Editing an antibody Fv against a RelE/StbE family toxin

The target was a bacterial type II toxin-antitoxin mRNA interferase of the RelE/StbE family: MIYSVKFTHQAEEDIVRLDKPIAQHVSNKIDWLSQSIEYITPFPFGDKYKGKYKLRVGDWRVIYSFEHTTQIITVYAVRHRSEVYKI

The starting Fv was: VH: EVQLLESGGGLVQPGGSLRLSCAVSGITFSRNYFNWVRQAPGKGLEWIGIILPGGGAYYATWAKGRFTISRDNSKNTVYLQMNSLRAEDTAVYYCARPIPGREPIFDFDLWGQGTLVTVSS VL: DIQMTQSPSSVSASVGDRVTITCQSSPSNSDNLVSWYQQKPGKAPKLLIYEASNLQSGVPSRFSGSGSGTDFTLTISSLQPEDFATYYCGGEDQYRFGATFGGGTKVEIK

Here is the predicted structure of the unmutated complex.
Amino acid sequence: MIYSVKFTHQAEEDIVRLDKPIAQHVSNKIDWLSQSIEYITPFPFGDKYKGKYKLRVGDWRVIYSFEHTTQIITVYAVRHRSEVYKI
Amino acid sequence: EVQLLESGGGLVQPGGSLRLSCAVSGITFSRNYFNWVRQAPGKGLEWIGIILPGGGAYYATWAKGRFTISRDNSKNTVYLQMNSLRAEDTAVYYCARPIPGREPIFDFDLWGQGTLVTVSS
Amino acid sequence: DIQMTQSPSSVSASVGDRVTITCQSSPSNSDNLVSWYQQKPGKAPKLLIYEASNLQSGVPSRFSGSGSGTDFTLTISSLQPEDFATYYCGGEDQYRFGATFGGGTKVEIK
């Protein structure tokens, strides 16, 4: 089942700031996530970001949540791996 | 018993087409990713592409345009459609799946036995 | 696409020897998405190591993986008769969907 993807304002700003090739890779990996989320075990943050998950795209991390009942993935941020805990 | 079983290999002339099948049993087909990997005689392994549970497919750059991966959930079968075949496509073709339920999707813990495709006049 | 440069191409060794095989990733594989496979003639590959250092279930503990970033190593601590085979590394592309295998290392009896 393919989930709908929503982006917060912060996530949209983050993506606009990415280099074009990286933004394309991020978009492709989010598309993968929308097709796969029902069938994988998402990689959670610890207690600091309870209810959020991270998706790896090279040196970048997509911060997201999902809801099975509405079939929506919400993307909150896209951050470099060195900065992922600043959110 | 979990099995991946490839079939459909054989002799085909250059420029021809061939469709390989990978029959899957003993696992929940609809929840799994499937890959095609080939190995030319005496050569190494070469990744062809992957098909996702949702039906999206991704390919090695060299395979894009000539090879198409599809799946039929009602038959628990993955297909590899190969077109415009060349002598260098002669290889054993394997289907494989990654360790299930994880984000990394190229750690292939289950392989079929392979099917030989020979492209020759 | 990611490049995986595997060395050596072959090794002659005796039972009991320590064998080390290396792969270099270009570009760097900072998430260590590197796997190791064993293949015997006429058989499909068998997964030994995933994510650089994790031993697959059912694989003997004499096999180990190490490394990070660009350099990855498979070690067989004490070679056994059943370990004569060809070994491949595989790297997952961290940006695109795709994988690349190393060229292989044939481990032969001396």

Numbering is sequential along each chain. Binder residues are marked VH or VL, and all others belong to the target. The site ran along a helix bearing H25, N28, K29, D31, W32 and Q35. VH reached the adjoining loop at Y39 to T41, while VL met a charged patch around R56, D59, R61 and R81. Nothing was measured; all structures and outcomes came from prediction. Each design was built on and compared with the reference, the best design up to that point.

Design 1 combined VH Y58->H, VH P98->D and VL R96->H. VH Y58, in CDR-H2, had only brushed target N28, D31, W32 and Q35. VH P98 had no steady contact, and VL R96 grazed H25. The modelled interface improved, and all three edits entered the reference. VH H58 packed against N28 and target D31 and hydrogen-bonded to the latter, while the VL H96 backbone bonded to H25. Histidine may suit that polar stretch of helix, but no edit could be credited alone.

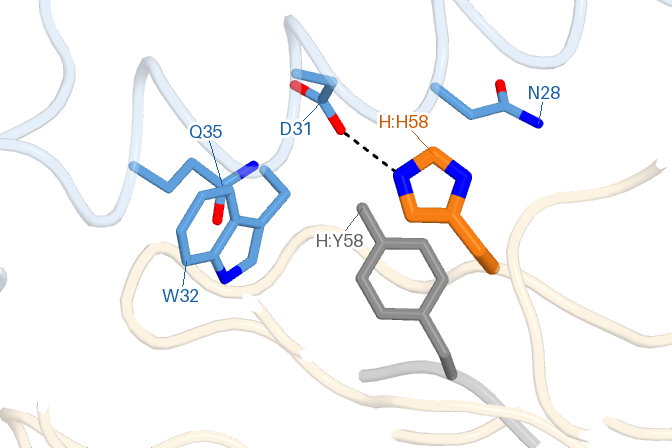
VH Y58->H beside target N28, D31, W32 and Q35, with the old side chain gray, the new one orange and the target residues blue. Only one of the repeated predictions is pictured each time, with dashes for its possible hydrogen bonds; only those that persist from model to model count as bonds in the text.

Design 2 made VL S30->N in CDR-L1, where serine had hydrogen-bonded to D59 and R81 and rested against R81. It was predicted to bind more tightly and became the reference. Asparagine kept both partners, bonding to R81 through its backbone. Its longer polar side chain may reach D59 more comfortably, though such similar contacts explained little.

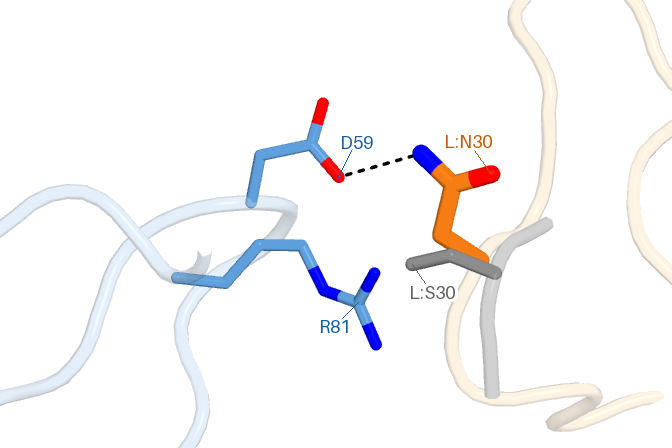
VL S30->N with target D59 and R81.

Design 3 carried VL N30->F, VL L33->T and VL E92->T. The asparagine had held D59 and R81, the leucine had leaned on R56, and the glutamate, in CDR-L3, had formed a salt bridge with K29. The modelled interaction became far weaker. VL F30 lay against D59 without a hydrogen bond, neither threonine kept a steady contact, and VL D31 lost its salt bridge to R81. Stripping polar partners from charged target residues was the likely cost.

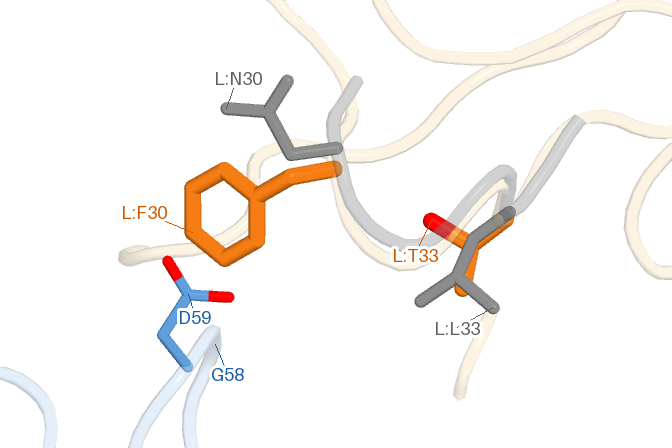
VL N30->F and VL L33->T with target G58 and D59, the old binder superposed on the new pose.

Design 4 tested VH Y33->K in CDR-H1, where tyrosine had packed against W32. The edit was expected to enhance affinity and was carried forward. Lysine still lay against W32, VH I105 gained packing on K29 and W32, and VH P104 left W32. The VL Y95 backbone also bonded to H25. Lysine can suit a tryptophan face through its aliphatic stem and positive charge, and its slimmer shape may have let CDR-H3 settle differently.

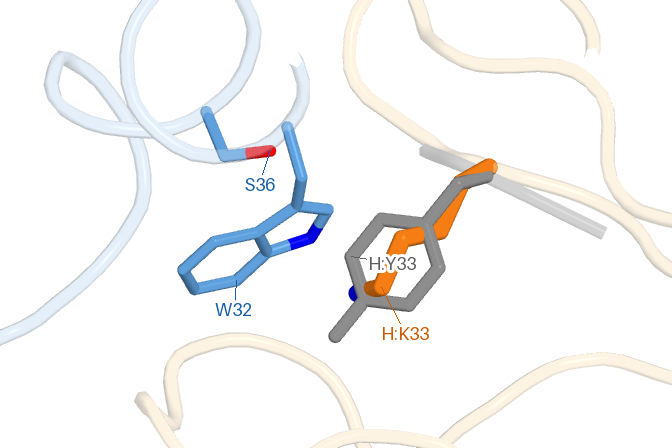
VH Y33->K with target W32 and S36.

Design 5 brought together VH R102->V, VL E92->D and VL F97->V. The arginine had skimmed W32 and I40, the glutamate had paired with K29, and the phenylalanine had covered N28, K29 and W32. The modelled interface deteriorated sharply, with no reliable placement of the Fv from which to read contacts. Shortening both CDR-L3 side chains plausibly withdrew support around K29.

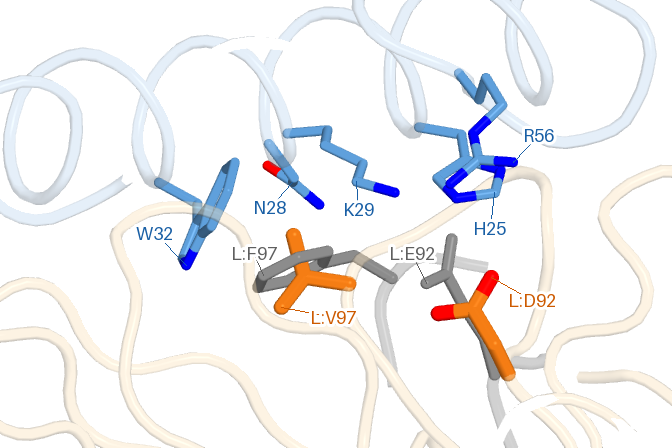
VL F97->V and VL E92->D, superposed on the earlier pose, with target H25, N28, K29, W32 and R56.

Design 6 introduced VH G54->K in CDR-H2, where the glycine backbone had hydrogen-bonded to Q35. Predicted binding was much weaker. The lysine touched M1, I2, Q35 and Y39 and formed a salt bridge with E38, but VH K33 lost W32, VH L52 lost target D31 and VH I105 lost K29. New contacts at the rim apparently came at the expense of the central helix.

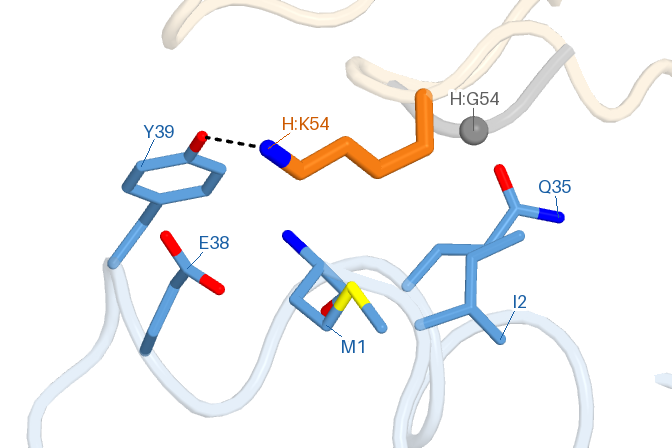
VH G54->K with target M1, I2, Q35, E38 and Y39.

Design 7 combined VH G54->D, VH G56->A and VL D31->S. VH G54 had bonded to Q35 and VH G56 had grazed it, while VL D31 had packed against R56 and formed salt bridges with R61 and R81. The set was expected to reduce affinity greatly. VH D54 engaged Q35, VH A56 made no steady contact, and VL S31 met G58 and D59 in place of the arginines. Lost charge pairing, and looser helix packing by VH K33 and VH L52, could both have contributed.

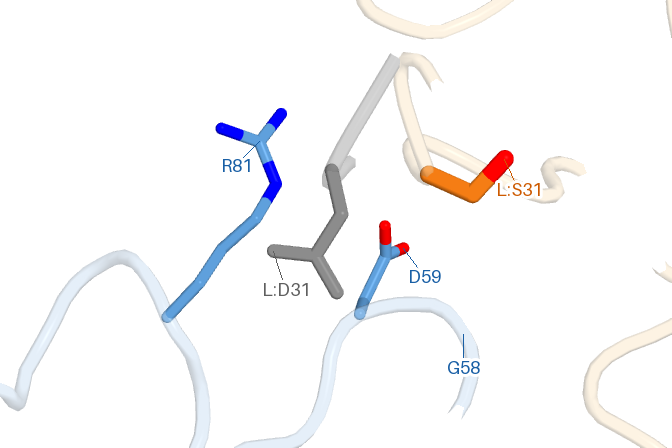
VL D31->S with target G58, D59 and R81, the old binder superposed on the new pose.

Design 8 made VH G55->R at a CDR-H2 glycine that had lightly touched Q35. The modelled interaction got weaker. Arginine made no firmer contact, while VH L52 lost target D31 and VH G101 lost its backbone bond to T41. A bulky residue here may have shifted the loops without adding anything in return.

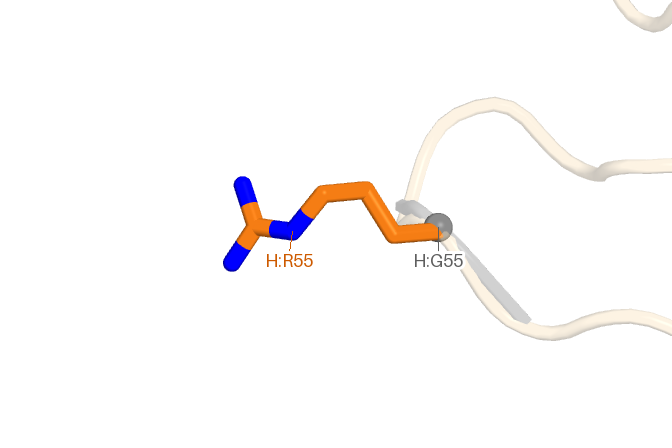
VH G55->R, with no target residue near enough to be drawn.

Design 9 carried VH G54->H, VL E92->W and VL D93->K. The old residues had supplied, respectively, a backbone bond to Q35, the salt bridge to K29 and a glancing contact with H25. The design was predicted to bind far more weakly, and its pose was too uncertain to interpret. Losing the glycine, or removing negative charge near K29, might account for this.

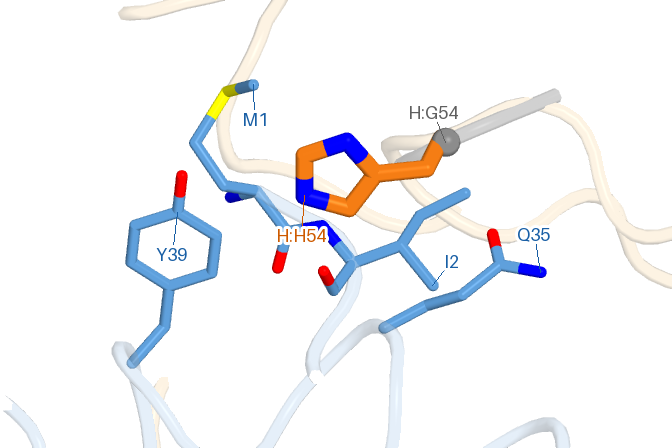
VH G54->H, superposed on the earlier pose, with target M1, I2, Q35 and Y39.

Design 10 tested VH R31->E, VH K33->R and VH G101->N. The first two positions had rested on Y39 and W32, and the CDR-H3 glycine had bonded backbone to backbone with T41. The modelled interface deteriorated. VH E31 still met Y39, but VH R33 only brushed W32, VH N101 lost the T41 bond, and VH I105 came off K29 and W32. Positive charge alone may not suffice at VH 33, although the accompanying edits clouded that reading.

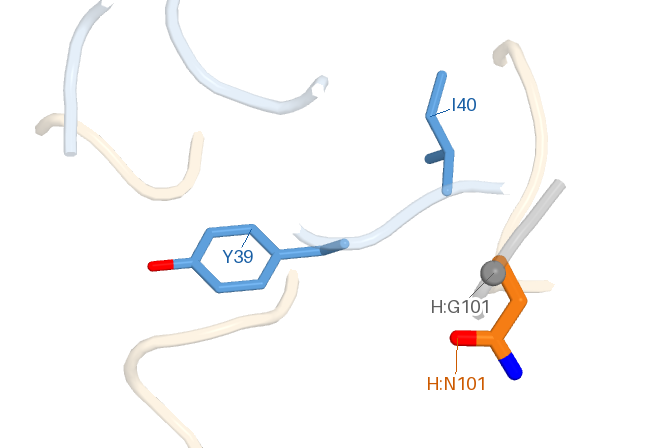
VH G101->N with target Y39 and I40.

Design 11 made VL Q94->L in CDR-L3, where glutamine had only skirted H25 and G58. Predicted binding was essentially unchanged, and the reference stayed. Leucine made the same faint contacts, suggesting that this side chain contributed little.

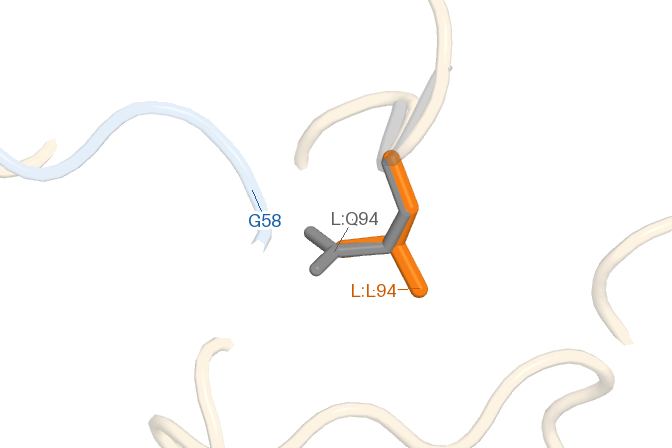
VL Q94->L with target G58.

Design 12 combined VH R31->L, VH G101->K and VL D31->N, at positions that had held Y39, the T41 backbone and the arginine patch, respectively. A large drop in affinity was predicted. VH L31 kept Y39, but VH K101 merely grazed I40. VL N31 stayed against R56 and hydrogen-bonded to G58 and R61 without the salt bridges. A neutral amide probably served the arginines less well than aspartate, though the lost T41 bond could matter as much.

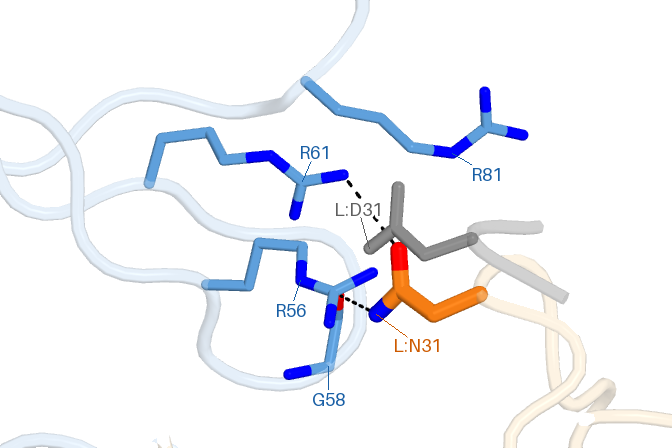
VL D31->N with target R56, G58, R61 and R81.

Design 13 introduced VH L52->K in CDR-H2, where leucine had nestled against target D31, W32 and Q35. The modelled interaction weakened severely, and no dependable pose emerged. Despite the nearby aspartate, this spot seemed to need compact hydrophobic packing, and burying a lysine charge would be costly.

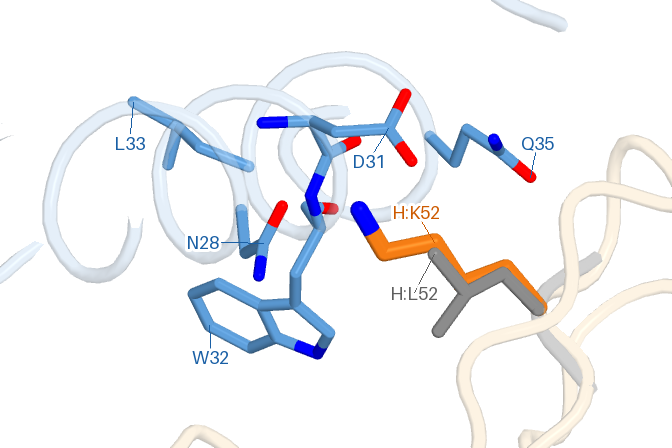
VH L52->K, superposed on the earlier pose, with target N28, D31, W32, L33 and Q35.

Design 14 made VL F97->Y on the CDR-L3 ring that had packed against N28, K29 and W32. It was expected to reduce affinity sharply, and the Fv could not be placed with confidence. Tyrosine adds only a hydroxyl, so the ring probably occupied a snug space with no room or partner for a polar group.

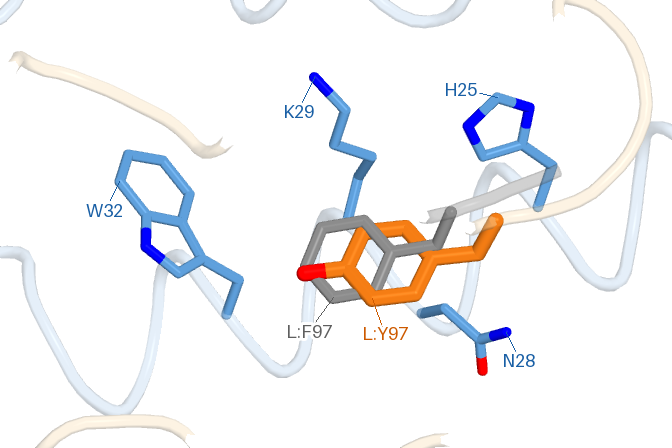
VL F97->Y with target H25, N28, K29 and W32.

Design 15 carried VL L33->N, VL E92->N and VL Y95->R. The leucine had brushed R56, the glutamate had paired with K29, and the tyrosine backbone had bonded to H25. The modelled interface deteriorated greatly. Neither asparagine held a steady contact, VL R95 lay against P21 and I22, and CDR-H3 lost its hydrogen bonds to the T41 and R56 backbones. Every design that altered VL E92 fared much worse, which pointed to the K29 salt bridge, though none altered it alone.

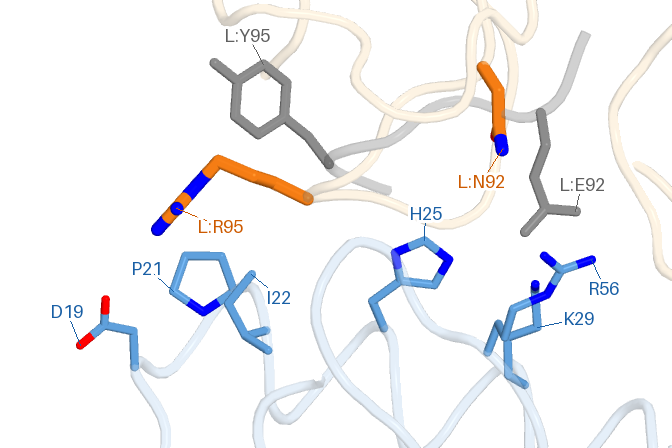
VL Y95->R and VL E92->N with target D19, P21, I22, H25, K29 and R56.

The best overall was design 4, carrying VH Y33->K, VH Y58->H, VH P98->D, VL S30->N and VL R96->H. It had a confidently modelled interface and was predicted to bind far more tightly than the start.

Its sequence was: VH: EVQLLESGGGLVQPGGSLRLSCAVSGITFSRNKFNWVRQAPGKGLEWIGIILPGGGAHYATWAKGRFTISRDNSKNTVYLQMNSLRAEDTAVYYCARDIPGREPIFDFDLWGQGTLVTVSS VL: DIQMTQSPSSVSASVGDRVTITCQSSPSNNDNLVSWYQQKPGKAPKLLIYEASNLQSGVPSRFSGSGSGTDFTLTISSLQPEDFATYYCGGEDQYHFGATFGGGTKVEIK

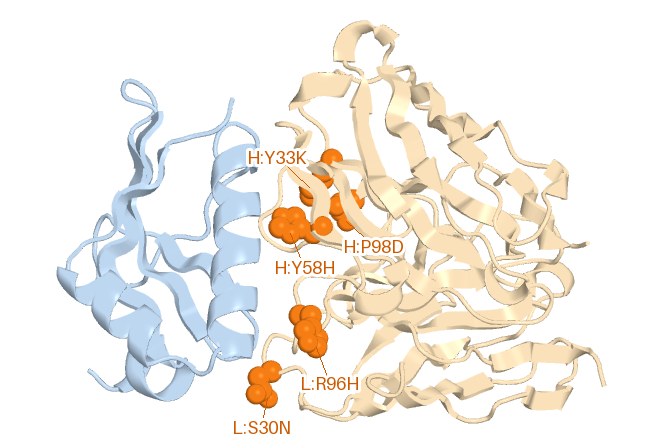
The whole final complex, with the target pale blue, the binder pale orange and side chains that differ from the start as orange spheres.

The predictions favored close hydrophobic packing around target W32 from VH L52, VH I105 and VL F97, with lysine alongside at VH 33. Around that core they favored matched polar partners, notably asparagine at VL 30 for D59. Evidence from combined edits also supported VH H58 against target D31, VL E92 against K29, and VL D31 against R61 and R81. Glycine was preferred at VH 54 and VH 55 beside Q35, and probably at VH 101, where the backbone met T41, while VL 94 tolerated leucine. The edits to avoid were those that added charge or polarity at VH 52 or VL 97, removed the acidic VL partners, or replaced those glycines, even when the new side chain gained contacts of its own.